# Reshaping an antibody interface with a Flavobacterium lipocalin-like protein

The target is a lipocalin-like domain-containing protein from Flavobacterium, or possibly one domain of it: MKKIGLLLFVLLLISCHSNVKKEDVTKLNGYWEIKQVKFSTGKTKDYKVNETIDYFELKDKHGFRQKVMPQFDGKFQTNGIRENIKVIEKNNAVFIEYNTKFGKWKEEIITIDDSTLVLKNKEKIEYTYKKFKPFSFK

Starting antibody Fv, numbered sequentially along each chain: VH: EVQLQQSGPVLVKPGASVKISCKASGYEFAVDYAHWVRQSNGKSLEWIGRIIPEDLSISYKHNFKDKASLTVDKSSSTAYMELHSLTSEDSAVYYCARDNLEYWGQGTTLTVSS VL: QAVVTQESALTTSPGETVTLTCRSSTGALASSRSLNWVQEKPDHLFTGLIAGATDRNPGVPARFSGSLIGDKAALTITGAQTEDEAIYFCALFWNFLVVFGGGTKLTVL

The two are predicted to dock like this:
Amino acid sequence: MKKIGLLLFVLLLISCHSNVKKEDVTKLNGYWEIKQVKFSTGKTKDYKVNETIDYFELKDKHGFRQKVMPQFDGKFQTNGIRENIKVIEKNNAVFIEYNTKFGKWKEEIITIDDSTLVLKNKEKIEYTYKKFKPFSFK
Amino acid sequence: EVQLQQSGPVLVKPGASVKISCKASGYEFAVDYAHWVRQSNGKSLEWIGRIIPEDLSISYKHNFKDKASLTVDKSSSTAYMELHSLTSEDSAVYYCARDNLEYWGQGTTLTVSS
Amino acid sequence: QAVVTQESALTTSPGETVTLTCRSSTGALASSRSLNWVQEKPDHLFTGLIAGATDRNPGVPARFSGSLIGDKAALTITGAQTEDEAIYFCALFWNFLVVFGGGTKLTVL
């Protein structure tokens, strides 16, 4: 009974870590607001208020990430800095590779859908984002 | 417990440069902005700039662009501010602060004297 | 450049409700994510009280509240205490910059 319960629990964990496919990567496009960071220790930092959010633009697995500030008029301010990105697939996992003047690093896409993005770096830190809709003023 | 421990007071002559440190503990340094702020003669605060270690994005207030250089060392969770070409008008207490300005260092007194 | 304006000084008494205000030259403060309140106590003890105009930081007493009133951000202390005697700054996050107000000296007599 314990062995069957443990096996089912391990199988459920594997199922909950569904493989991200390369065709899902188009959902990366748009604005994302950080909501939580989970550290390798299991501790978390929750975000309530962010003055900046992340903008991703991706075309044919190449593009950039850019920090932007939402404005009162529904526009976004930028500081003109873009981080070049490339999406790669290896061993049924999908990664975002960043290439900047300060170095290269990568993050695994753990979850991506229309509302949620979870990224994990090599230090096992998980970043959870929610889709941010631009302000609409009519 | 979040702590920001700054380097000790500094006395220098005009024209010198100085590097002030801010060692962070109790939070994930790489994901948060580190701000630098000064207060002259116990008066209003002047924001100098901020840096985020994750991708080294930096913003400076315009009048500090040539005065200050912000850097970080992720391995030691330490933010640095180098101040250049110091004059007596740069004498102040300099602070580092976390992300949304919720936690501050104890301050570093800089005295520039002839 | 944005200019942030605060009262230079206010006086209150223990148990009273006092409201400090903050206005920006950039117009109305429509988004709660753009303004913070910081307290300076004697001997250069700085603590962030409010983020995003309304959100109390962890460990901040419930008597402190942040709000938007008309074209101003407000910090209200409901039932002021003698230890609340301090200088209070608002900080506006705008255009990848932070702009501090001049600070309000609160005296509690």

Every structure and binding outcome here comes from a computed prediction of the interface, not from measurement.

## CDR-L3 and the heavy-chain loops

Trial 1 makes heavy-chain L56->I + light-chain F96->H, and predicted binding is greatly reduced. In the starting baseline, heavy-chain L56 rests against target F102, while light-chain F96 nestles among target T52, K67, V68, M69, Q77, T78 and N79. Histidine is more polar and may suit that site poorly, but the variant cannot be placed reliably, and either replacement could be responsible.

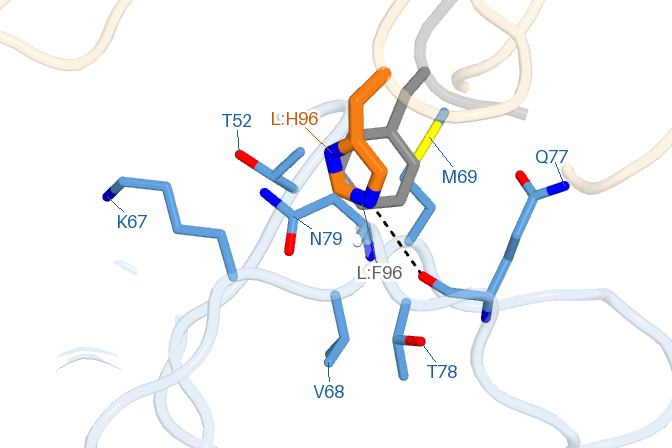
Light-chain F96->H, with the old side chain in gray, the new one in orange and target residues, including T52, K67 and M69, in blue. Here and below, any dashes link polar atoms that lie close in one sampled model; a bond that most other predictions lack is treated as absent in the text.

In trial 2, heavy-chain S57->N + light-chain F96->A sharply reduces predicted binding. Heavy-chain S57 only grazes target K67 and E83, whereas the light-chain replacement removes a well-surrounded ring. An emptied site is a plausible cause, although the new structure is too uncertain to confirm it.

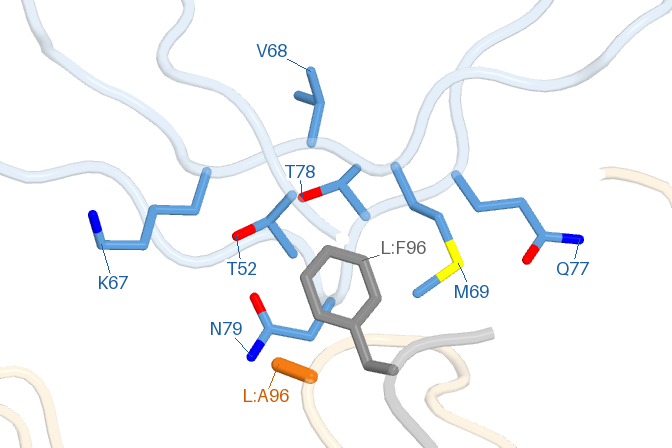
Light-chain F96->A among target T52, K67, V68, M69 and Q77 to N79.

Trial 3 pairs heavy-chain D99->E + light-chain N95->L, and predicted binding is greatly reduced. Heavy-chain D99 forms a salt bridge with target K45, and the backbone of light-chain N95 hydrogen-bonds to target Q77. Glutamate keeps the charge and leucine keeps the backbone, so without a dependable model these contacts leave the loss unexplained.

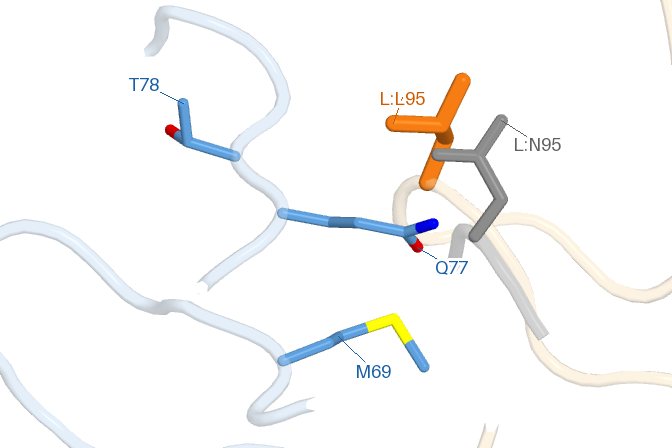
Light-chain N95->L beside target M69, Q77 and T78.

## Around the target's V49 and F72 loops

With light-chain S34->F in trial 4, predicted binding is improved. The serine has no lasting contact, but phenylalanine lies against target V49, N50 and E51, and light-chain W94 now meets target Q77. The added packing apparently outweighs losses elsewhere, including the salt bridge from heavy-chain D55 to target K67. This design becomes the baseline.

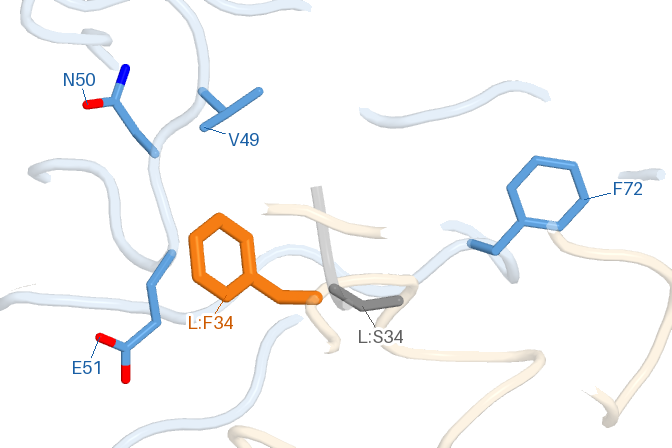
Light-chain S34->F with target V49, N50, E51 and F72.

Trial 5 tests light-chain F34->H + light-chain F96->L, which strongly reduces predicted binding. Histidine keeps target E51 but lets go of V49 and N50, and leucine no longer reaches target V68 or T78. Both replacements thin the packing, which probably costs more than new heavy-chain contacts return.

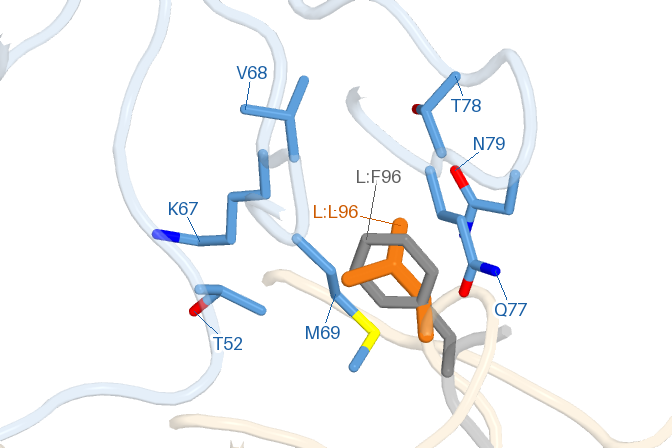
Light-chain F96->L with target T52, K67 to M69 and Q77 to N79.

In trial 6, heavy-chain N100->Q + light-chain S31->N improves predicted binding. Heavy-chain N100 only brushes target V49, while the longer glutamine hydrogen-bonds to its backbone. Light-chain N31 keeps the backbone bond with target F72 and trades serine's hydrogen bond to target Q71 for packing on target D73 and bonds to its side chain and backbone. Heavy-chain D55 also regains its bridge to target K67. Either replacement may drive the gain, and both join the baseline.

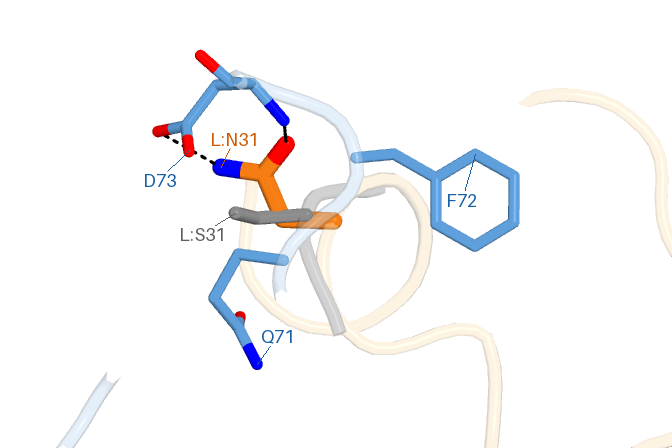
Light-chain S31->N beside target Q71, F72 and D73.

## CDR-H2 and the light-chain contacts

Trial 7 combines heavy-chain D55->N + light-chain N31->K, and predicted binding is greatly reduced. Heavy-chain D55 forms salt bridges with target R65 and K67 and sits against target E83 and W105. Neutral asparagine loses the bridges, while the light-chain lysine loses the hydrogen bonds to target D73. Either loss could matter.

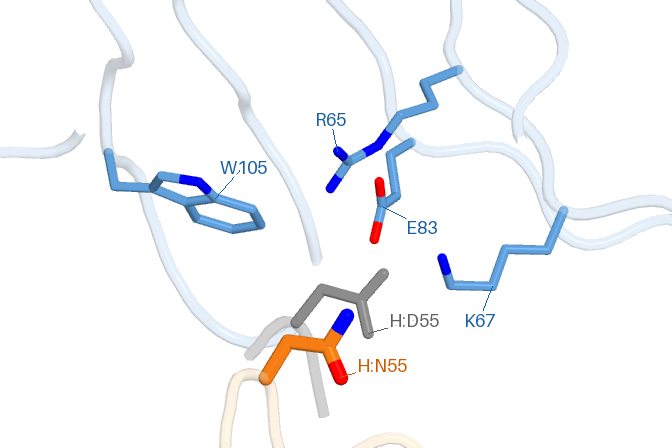
Heavy-chain D55->N with target R65, K67, E83 and W105.

For heavy-chain D55->N + light-chain S32->G in trial 8, predicted binding is again sharply reduced. The asparagine hydrogen-bonds to target E83 in place of the salt bridges. The glycine, like the serine before it, just skims target Q71 and F72. The missing charge is the likelier cause, though glycine could also loosen its loop.

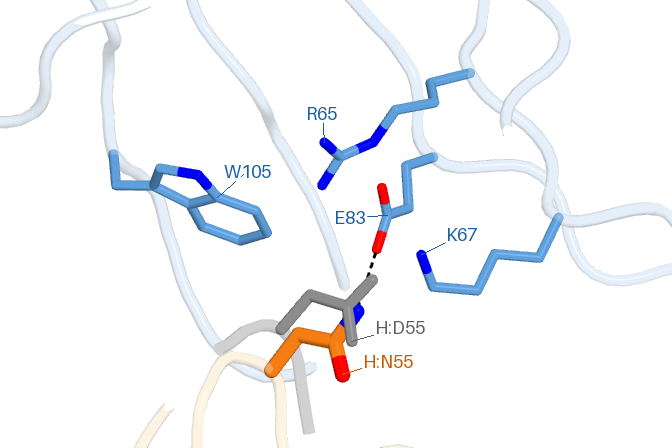
Target R65, K67, E83 and W105 around heavy-chain D55->N.

Trial 9 makes heavy-chain D55->M alone, and predicted binding is reduced. Methionine makes only glancing contact with target R65, K67 and E83, and light-chain D55 loses touch with target V49. This isolated replacement suggests that the basic pair favors an acid, even with target E83 nearby.

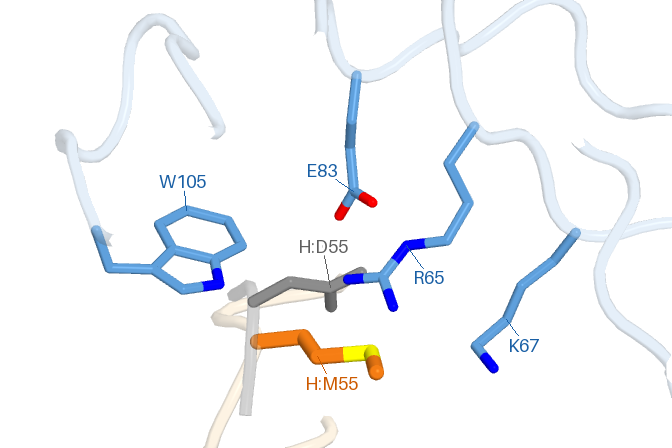
Heavy-chain D55->M near target R65, K67, E83 and W105.

In trial 10, heavy-chain L101->F + light-chain W94->Y greatly reduces predicted binding. Neither heavy-chain side chain engages the target steadily. The smaller tyrosine loses tryptophan's contact with target Q77, and light-chain N31 releases target D73. One or both replacements may disturb how neighboring loops sit.

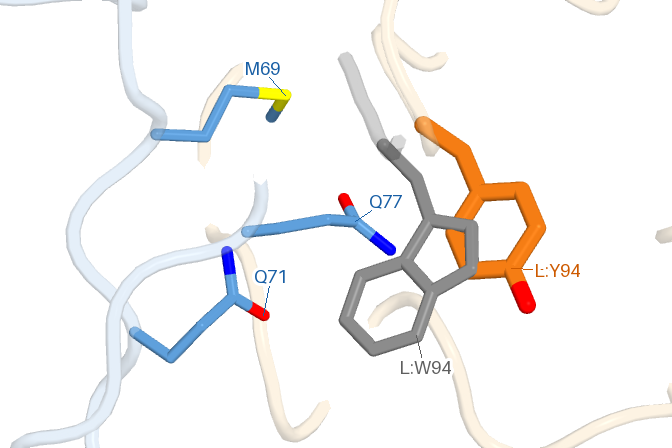
Light-chain W94->Y with target M69, Q71 and Q77.

Heavy-chain D55->K, in trial 11, leaves predicted binding greatly reduced. The salt bridges disappear and lysine finds no stable partner. A positive charge facing target R65 and K67 is probably repelled, which would explain a larger loss than with neutral methionine.

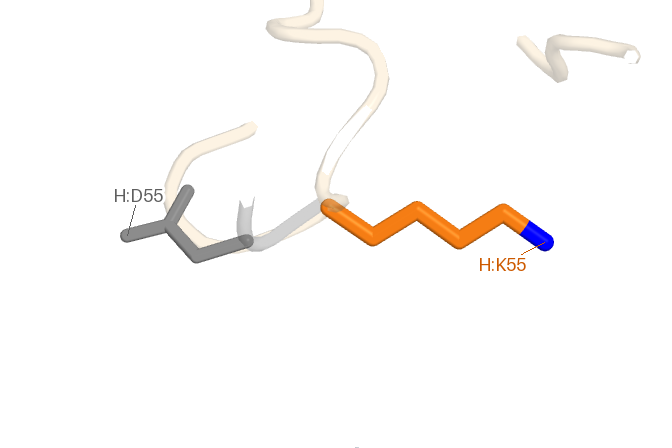
Heavy-chain D55->K, with the old binder overlaid on the new pose and no target residue near enough to draw.

Trial 12 introduces heavy-chain R50->I + light-chain F93->I, and predicted binding is reduced. The heavy-chain isoleucine gives up arginine's salt bridge with target E51. The light-chain isoleucine still touches target E51 and adds M69. Other contacts appear, but they seem not to repay that bridge and the one lost between heavy-chain D55 and target K67.

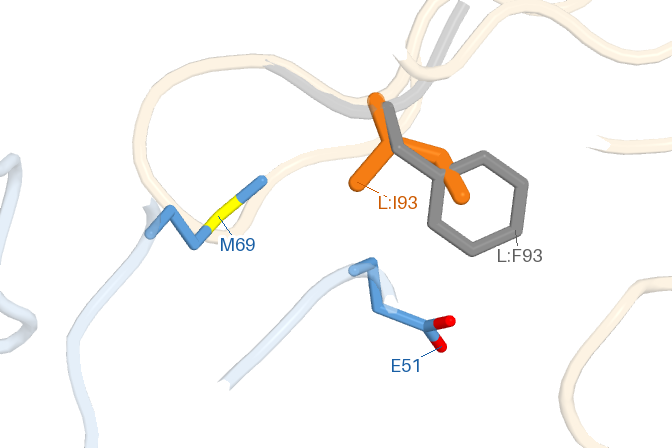
Light-chain F93->I beside target E51 and M69.

## CDR-L1, CDR-L3 and the target's E107 patch

In trial 13, light-chain R33->L + light-chain F96->P strongly reduces predicted binding. Leucine extends arginine's contact with target F72 to P70 and Q71, but proline holds none of phenylalanine's contacts. The antibody shifts, and heavy-chain D55 loses its bridge to target R65. Removing the ring and constraining the backbone plausibly unseats CDR-L3.

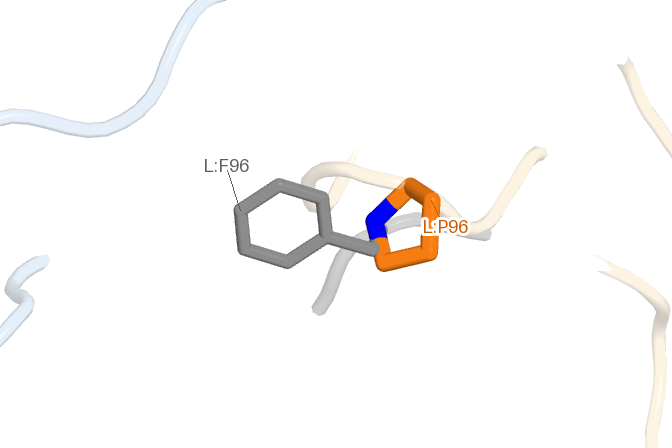
Light-chain F96->P, with the old binder superimposed on the new pose and no target residue within drawing range.

Trial 14 makes light-chain N31->D + light-chain R33->H, and predicted binding is sharply reduced. The old residues hold the target's F72 and D73 loop, while neither new one keeps a steady contact. Aspartate may be repelled by target D73, although histidine's share cannot be separated.

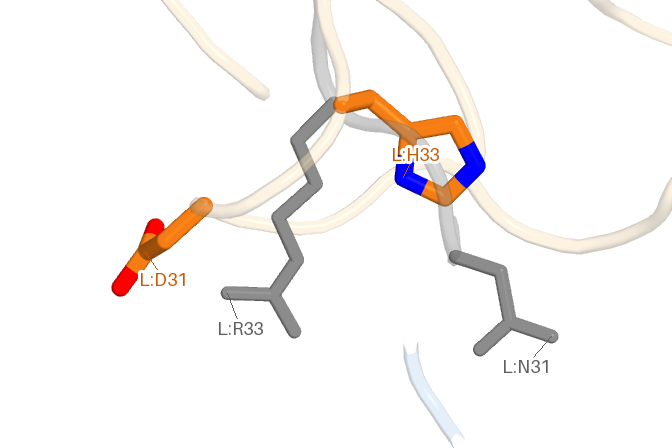
Light-chain N31->D + light-chain R33->H, with the old binder overlaid on the new pose and no target residue close enough to show.

With heavy-chain A34->M + heavy-chain E54->F in trial 15, predicted binding is greatly reduced. Phenylalanine removes a like-charge pairing with target E107 and lies against target E107 and Y127, but forfeits a salt bridge with target R65. That bridge may matter more. Alternatively, methionine, which like alanine has no steady target contact, may crowd the antibody's own structure.

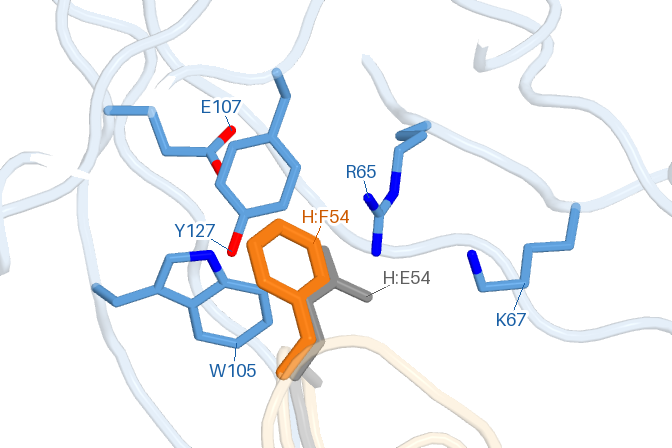
Heavy-chain E54->F with target R65, K67, W105, E107 and Y127.

## The whole interface

The best design carries heavy-chain N100->Q + light-chain S31->N + light-chain S34->F. Its predicted binding is greatly improved over the start, with moderate confidence in the modelled interface.

Final sequence: VH: EVQLQQSGPVLVKPGASVKISCKASGYEFAVDYAHWVRQSNGKSLEWIGRIIPEDLSISYKHNFKDKASLTVDKSSSTAYMELHSLTSEDSAVYYCARDQLEYWGQGTTLTVSS VL: QAVVTQESALTTSPGETVTLTCRSSTGALANSRFLNWVQEKPDHLFTGLIAGATDRNPGVPARFSGSLIGDKAALTITGAQTEDEAIYFCALFWNFLVVFGGGTKLTVL

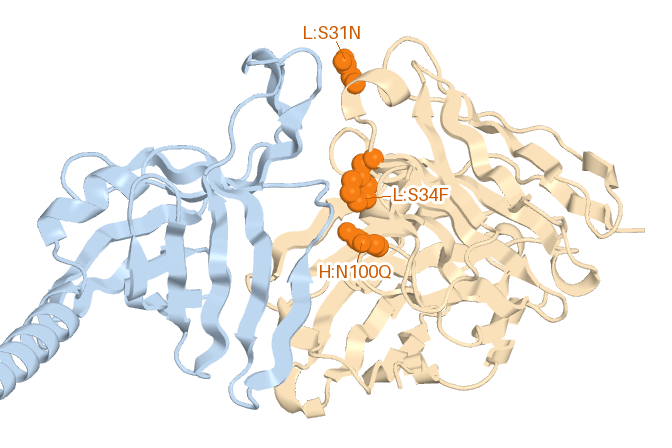
The final complex, with the target in pale blue, the antibody in pale orange and side chains that differ from the start as orange spheres.

On the light chain, the predictions favor large aromatic side chains: F34 against target V49 to E51, F96 in the site around target M69, and W94 beside target Q77. They also favor neutral amides that hydrogen-bond to target loops, with light-chain N31 reaching D73 and heavy-chain Q100 reaching V49. Of these, only light-chain F34 is tested alone.

On the heavy chain, they favor complementary charges, most clearly D55 facing target R65 and K67. Paired replacements give more tentative support to heavy-chain R50, E54 and D99, opposite target E51, R65 and K45 respectively.

The predictions argue against neutralizing or reversing heavy-chain D55 and, less directly, against shrinking the light-chain aromatics, putting a charge at light-chain position 31, or trading salt bridges for hydrophobic contact.